# Reshaping a minibinder against a DUF177 domain-containing protein

The target was a DUF177 domain-containing protein from unclassified Lentisphaerota, possibly a single domain of it: MSAFKTLQFPTANIPPEGAAYAGEIAFQNLAIDPEDRFAFPSPLHFAFNLMIVNNDVVVTGKLSGVIEVMCDRCTDDAPCEVEVDDVFHRYENVIGDIIDLTEDIREDILLVFPQSFLCSEACRGLCPSCGSNLNREYCTCTATADADPDTPWRQLDSLKLK

The starting binder had 81 residues: NRREKLEQIERRLEEEIAELEIKYAILQIKIAMFVANNAQYRGTPAYELELYGLTKQLERVEKQIEQKEARLATVRAQLAQ

Computed backbone of the complex, before any changes:
Amino acid sequence: MSAFKTLQFPTANIPPEGAAYAGEIAFQNLAIDPEDRFAFPSPLHFAFNLMIVNNDVVVTGKLSGVIEVMCDRCTDDAPCEVEVDDVFHRYENVIGDIIDLTEDIREDILLVFPQSFLCSEACRGLCPSCGSNLNREYCTCTATADADPDTPWRQLDSLKLK
Amino acid sequence: NRREKLEQIERRLEEEIAELEIKYAILQIKIAMFVANNAQYRGTPAYELELYGLTKQLERVEKQIEQKEARLATVRAQLAQ
């Protein structure tokens, strides 16, 4: 798999069946940097076909990758697959030039990043009292349990001093 | 602090949604112009490929707007507490 620093491709001598390009590019080379919710430990994989249509260059293709996304419930990072199966871009009057797909591909992949994410359907989340990650830790808090009638502090509730 | 982080997230989401709404409007115009300027090629493989590609781009932008708006609503509810 070829590693690309940019998505720049020549348009001279594109054959009738199209010119195929496949490889990978680091997300940072698409100007996509880690932030609070997203991290990029692996590159984005691409496969493009560049074809001449009526003096224009038409790009079709696919994108795939795995990003890390912070879980909405427990705040741990977990892998999330991202795919675009129907890349399409047309570049007018560029035959003979080098075309640069970088910004268009950046926009394509950003549109499929999740806005809501759980590390698993079984995620237990954080303890509301102490903030422990209940998927990894035992917590002694009795956070939402209805008050036991026999607990001494419930008797103090009658004094309105809770 | 937590409130400052939520306010920052709110502003970021508002900016991102505004940018996506502009992209949505531009794509709508692009589709309309393509259909108007290429009516004679309707039904050809090249015409249908471009229309399909542009329509899928529009659908992806719309979906992301909806998801960000839902997230924005959640953030705003948290700020109102």

The binder's second helix lay across the target's Phe88, Leu111 and Gln115, among charged target residues including Asp86, Arg90, Glu107 and Asp108. All structures and binding outcomes here were computed, and none was measured. Each step altered the incumbent, meaning the best design so far.

Step 1. The binder took glycine in place of Gln57, which had hydrogen-bonded to the target's Phe88 backbone, and threonine in place of Gln67, which had rested on target Gln115. It ranked far worse, with no reliable docking. Both replacements are poorer helix formers, which may have unsettled the binding helix.

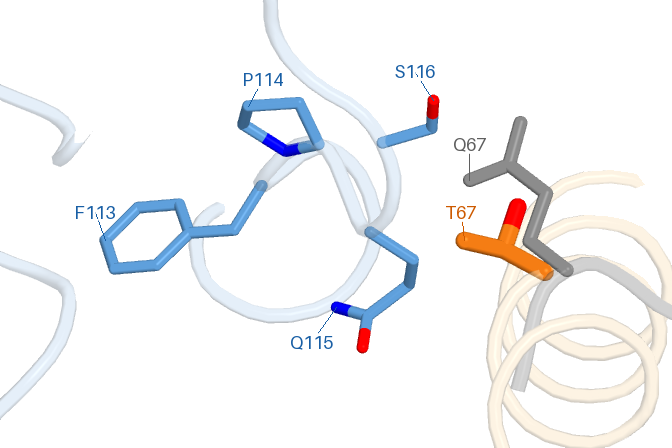
Threonine (orange) in place of Gln67 (gray), overlaid on the earlier pose, with target Phe113 to Ser116 in blue. Dashes in these pictures mark polar contacts in a single prediction; only those that persist from model to model count as bonds in the text.

Step 2. Asparagine went in place of Lys23, the salt-bridge partner of target Glu107, and aspartate in place of Arg71, which had lain against the like-charged target Arg37. The variant came out far behind in the prediction and could not be placed confidently. Losing the lysine's charge may have outweighed any relief from repulsion.

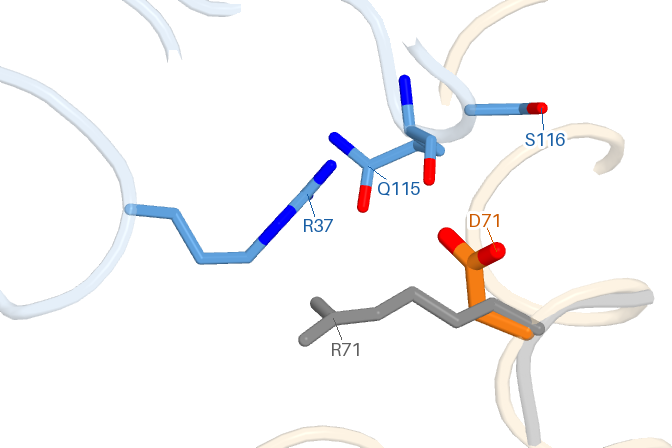
Aspartate in place of Arg71, overlaid on the earlier pose, with target Arg37 and Gln115.

Step 3. Next came valine in place of Ala46, which had grazed target Val53, and histidine in place of Arg60, which had bridged target Asp86 and Asp108 and touched Leu111. The design ranked far worse, its position uncertain. Histidine, shorter and mostly neutral, was probably a poor match for those acids.

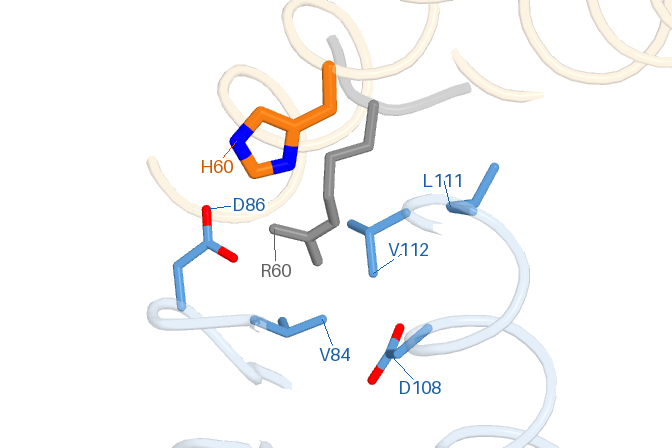
Histidine in place of Arg60, with target Asp86, Asp108 and Leu111.

Step 4. This step put lysine in place of Arg12, salt-bridged to target Glu35, and alanine in place of Leu58, which had no lasting target contact. The pair ranked better and became the incumbent. Lysine kept the bridge and alanine stayed off the target, so the contacts did not explain the gain.

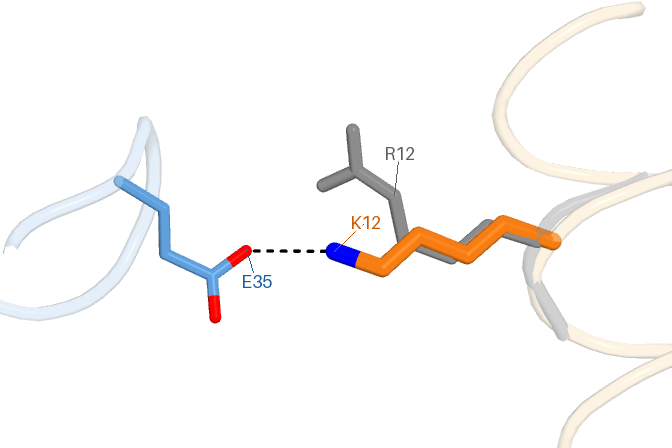
Lysine in place of Arg12, with target Glu35.

Step 5. Leucine went in place of Ala46, phenylalanine in place of Tyr52 and threonine in place of Lys68. Respectively, the old residues had brushed target Val53, brushed Asp86 and hydrogen-bonded to Gln115. The set was expected to reduce affinity sharply. Leu46 reached target Val53 and Phe88, but Thr68 hardly met Gln115, the binder shifted, and its Gln57 and Arg60 lost bonds to the target. The added packing apparently could not compensate.

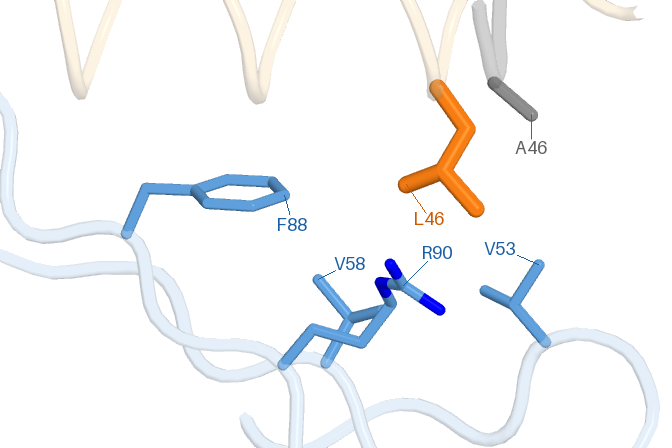
Leucine in place of Ala46, with target Val53 and Phe88.

Step 6. The binder received phenylalanine in place of Leu54, arginine in place of Gln57 and glutamate in place of Gln67. The originals had, in turn, skimmed target Phe88, bonded to its backbone and leaned on Gln115. This ranked far worse. Phe54 found no steady partner, while Arg57 kept the backbone bond and paired with target Asp108. Binder Arg60 lost that acid, suggesting the arginines competed.

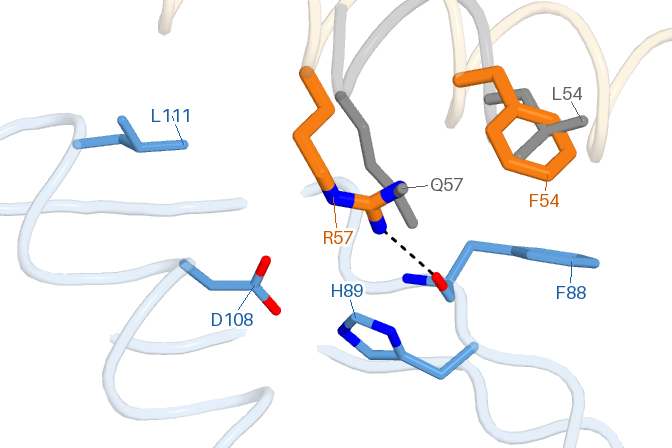
Arginine in place of Gln57 and phenylalanine in place of Leu54, with target Phe88 and Asp108.

Step 7. Isoleucine stood in place of Leu49, which had touched target Thr60 and Phe88, and aspartate in place of Glu50, which had touched Phe88 and paired with target Arg90. The prediction put the variant far behind, without a trustworthy binding mode. Together, these modest changes in shape and reach may have loosened the patch.

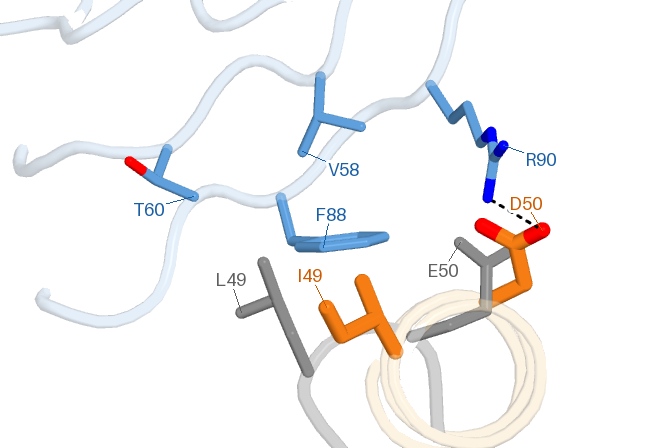
Aspartate in place of Glu50 and isoleucine in place of Leu49, with target Thr60, Phe88 and Arg90.

Step 8. The substitutions were asparagine in place of Leu54, at the edge of target Phe88, and glutamine in place of Glu66, off the interface. They came out ahead in the prediction and were carried forward. Asn54 settled against Phe88, a plausible source of the gain. Binder Gln57 moved its hydrogen bond to target Asp108, which lost its bridge to binder Arg60.

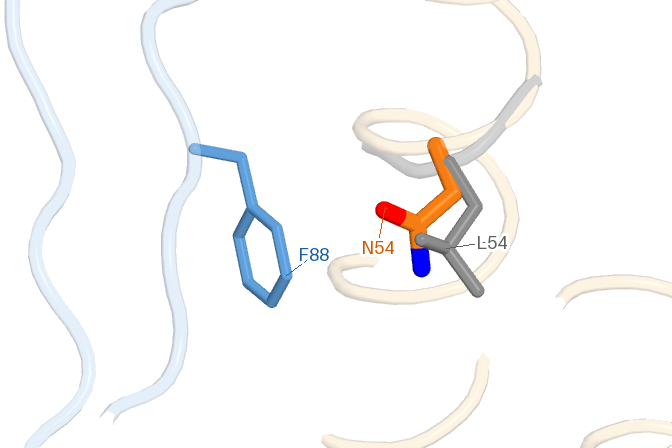
Asparagine in place of Leu54, with target Phe88.

Step 9. Leucine returned in place of Asn54, which had rested on target Phe88, alongside alanine in place of Val61, which had rested on target Leu111. The result ranked far worse. Leu54 made no lasting contact, while Ala61 still reached Leu111. Thinner packing at either spot could have been responsible.

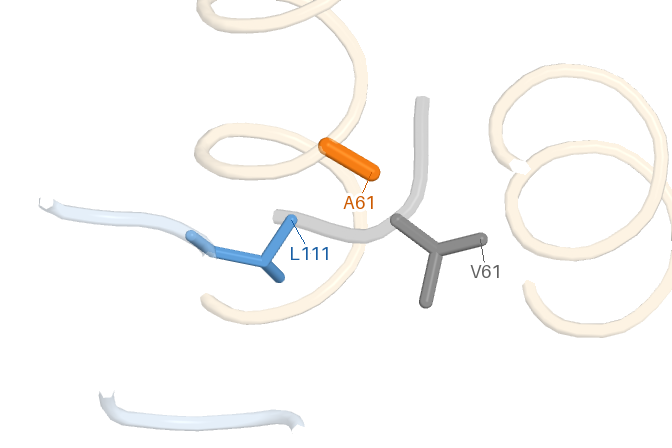
Alanine in place of Val61, with target Leu111.

Step 10. Valine went in place of Gln64, which had hydrogen-bonded to target Gln115 and the backbone of Leu110, Leu111 and Phe113, and glycine in place of Arg71, beside target Arg37. Predicted affinity fell steeply, and no dependable complex emerged. Valine's side chain cannot form those bonds, and both newcomers may have weakened the helix.

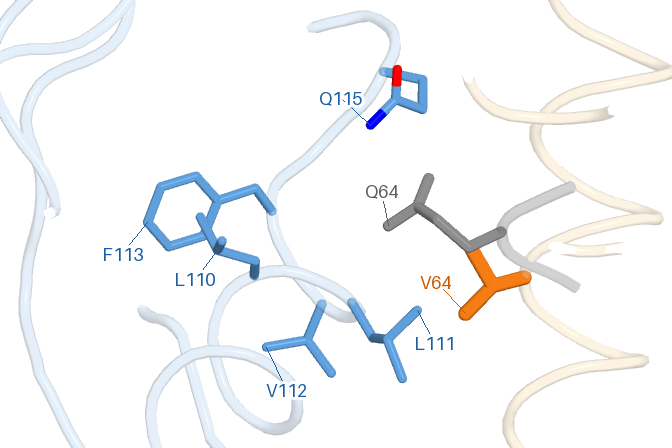
Valine in place of Gln64, with target Leu110, Leu111, Phe113 and Gln115.

Step 11. The binder took serine in place of Asn1, off the interface, and phenylalanine in place of both Gln57 and Gln64. These had hydrogen-bonded to target Asp108 and the stretch from Leu110 to Gln115, respectively. The design ranked better and became the incumbent. Phe57 lay against target Glu107 and Leu111, and Phe64 against Leu111 and Gln115. Binder Arg60 regained target Asp108, though binder Lys12 lost its bridge. Covering Leu111 with rings may have repaid the lost hydrogen bonds.

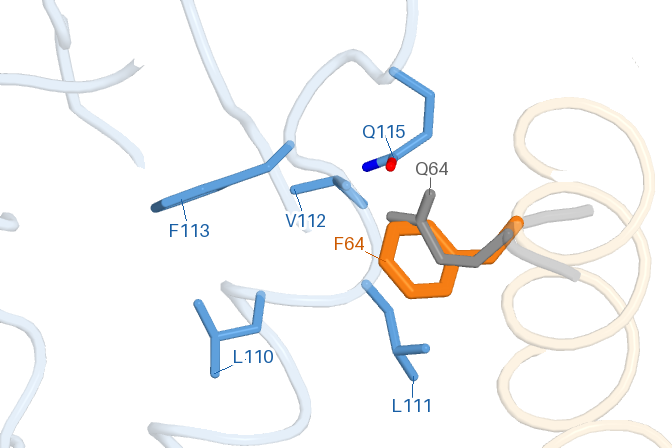
Phenylalanine in place of Gln64, with target Leu111 and Gln115.

Step 12. Glutamine in place of Glu50, partner to target Phe88 and Arg90, came with methionine in place of Phe57, partner to target Glu107 and Leu111. The variant finished far behind in the prediction, with no clear docking. The missing charge, the missing ring or both were likely causes.

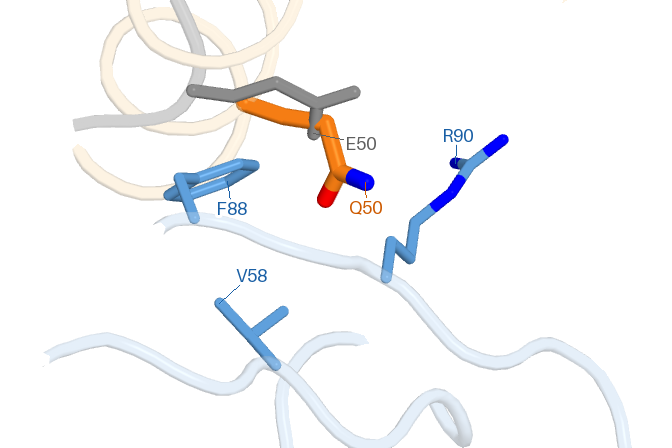
Glutamine in place of Glu50, with target Phe88 and Arg90.

Step 13. This step tried tyrosine in place of Phe64, which had covered target Leu111 and Gln115, and threonine in place of Arg71, which had touched target Arg37. It ranked worse. Tyr64 kept the same partners, while Thr71 left Arg37 and only grazed Gln115. The arginine's packing may have been useful despite its charge.

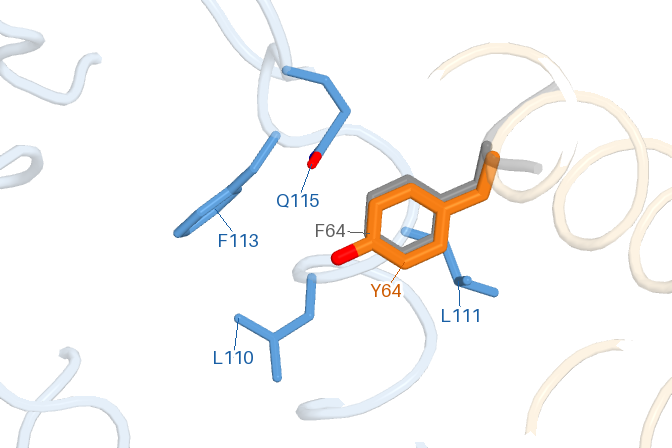
Tyrosine in place of Phe64, with target Leu111 and Gln115.

Step 14. Isoleucine went in place of Leu49, on target Thr60 and Phe88, and glutamine in place of Phe64, on target Leu111 and Gln115. The prediction was about level, so the incumbent stayed. Ile49 kept only Phe88, while Gln64 recovered hydrogen bonds to Gln115 and the nearby backbone. Position 64 seemed to accept either chemistry, hinting that Phe57 mattered more in step 11.

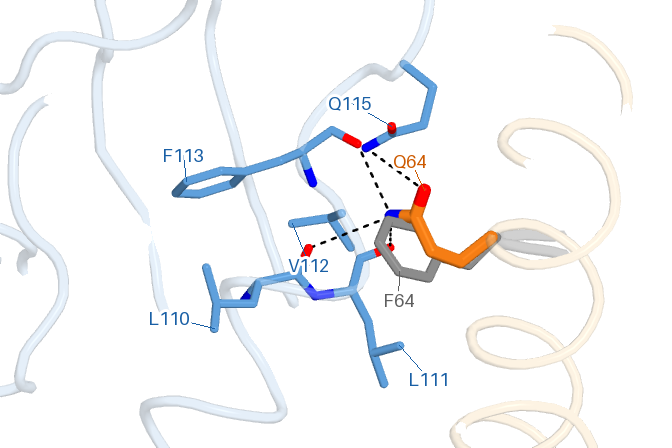
Glutamine in place of Phe64, with target Leu111, Phe113 and Gln115.

Step 15. Isoleucine in place of Leu49 and phenylalanine in place of Asn54, both neighbors of target Phe88, joined tyrosine in place of Phe57, which had met target Glu107 and Leu111. The combination ranked far worse. Tyr57 hydrogen-bonded to Glu107, but the binder moved, Ile49 missed target Thr60 and Phe54 scarcely reached Phe88. A large ring possibly fitted poorly at position 54.

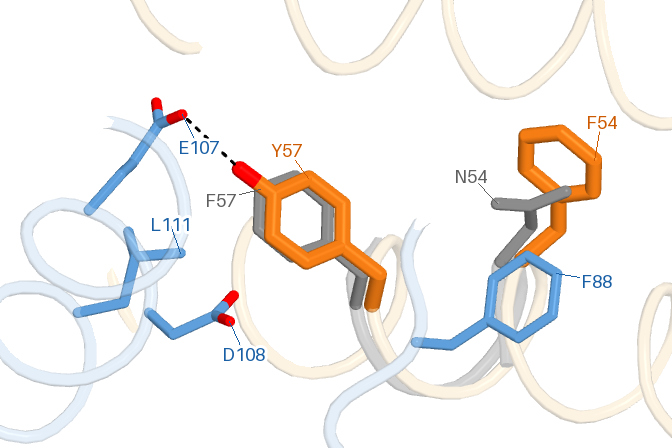
Tyrosine in place of Phe57 and phenylalanine in place of Asn54, with target Phe88, Glu107 and Leu111.

Step 16. Aspartate stood in place of Glu50, which had engaged target Phe88 and Arg90, and lysine in place of Phe64, which had engaged target Leu111 and Gln115. These were expected to reduce affinity. Asp50 kept the salt bridge but no longer packed against Arg90, and Lys64 exchanged Gln115 for a bond to the target's Phe113 backbone. Lost packing was a plausible cost.

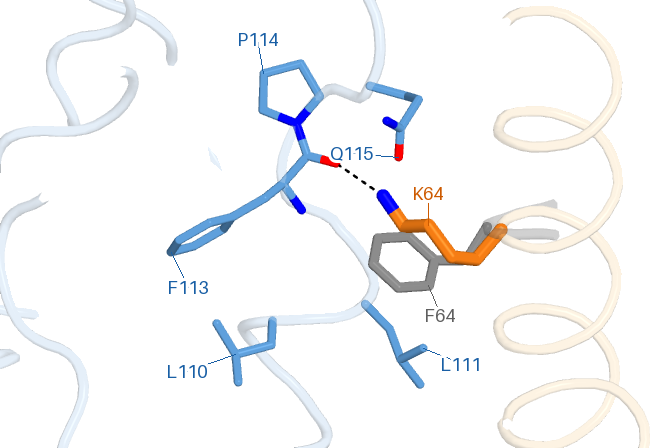
Lysine in place of Phe64, with target Leu111, Phe113 and Gln115.

Step 17. The binder received isoleucine in place of Glu50, salt-bridged to target Arg90, and tryptophan in place of Val61, on target Leu111. It came out far behind in the prediction. Both positions kept their packing, but the bridge vanished, and binder Leu49, Lys56 and Phe57 lost contacts. Tryptophan's bulk may have compounded the loss of charge.

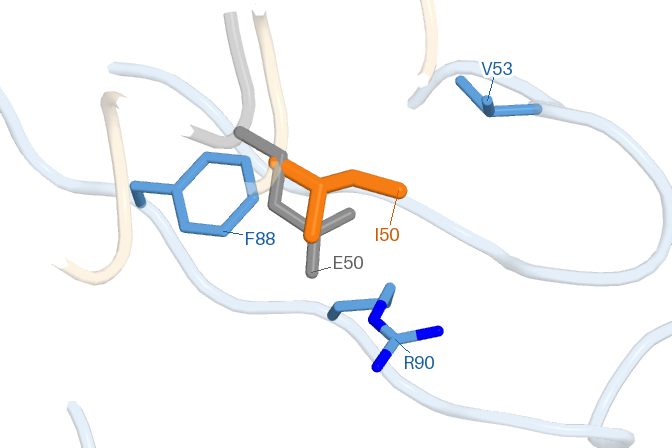
Isoleucine in place of Glu50, with target Val53, Phe88 and Arg90.

Step 18. Arginine went in place of Glu50, isoleucine in place of Phe64 and aspartate in place of Arg71, whose target partners had included Arg90, Leu111 and Arg37, respectively. The variant ranked far worse and lacked a convincing placement. Repulsion between binder Arg50 and target Arg90 may have contributed.

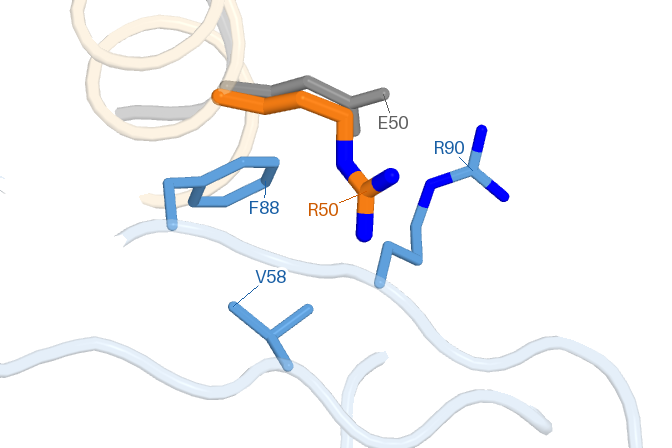
Arginine in place of Glu50, overlaid on the earlier pose, with target Phe88 and Arg90.

The best design came from step 11 and also carried the substitutions of steps 4 and 8. It ranked far better than the start, with a confidently predicted interface.

Its sequence was: SRREKLEQIERKLEEEIAELEIKYAILQIKIAMFVANNAQYRGTPAYELELYGNTKFAERVEKFIQQKEARLATVRAQLAQ

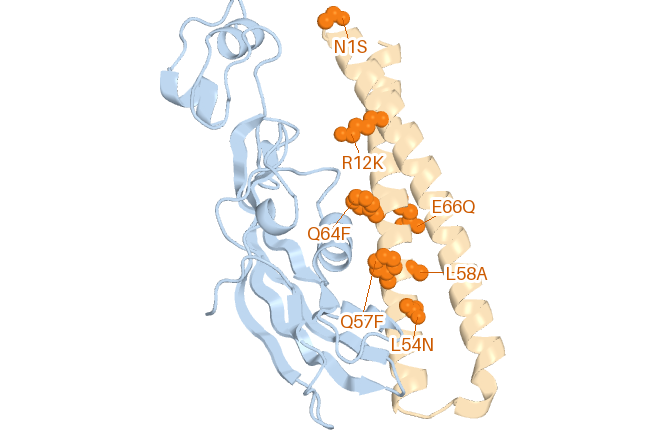
The final complex, with the target pale blue, the binder pale orange and the changed side chains as orange spheres.

The predictions favored a helix that covered the target's Leu111 and Phe88 and matched the surrounding charges. Around Leu111, that meant phenylalanine at binder position 57, a compact valine at 61, and phenylalanine or glutamine at 64. Around Phe88, it meant leucine at 49, a small polar asparagine at 54, and glutamate at 50 to pair with target Arg90. Binder Arg60 served target Asp86 and Asp108, binder Lys23 served Glu107, and the long polar side chains at binder positions 67 and 68 met Gln115.

The predictions disfavored removing or reversing those paired charges, shortening binder Arg71, introducing glycine into the helix, placing a ring at 54, or changing the size of residue 61. Because substitutions always came in groups, each single-position preference remained an inference.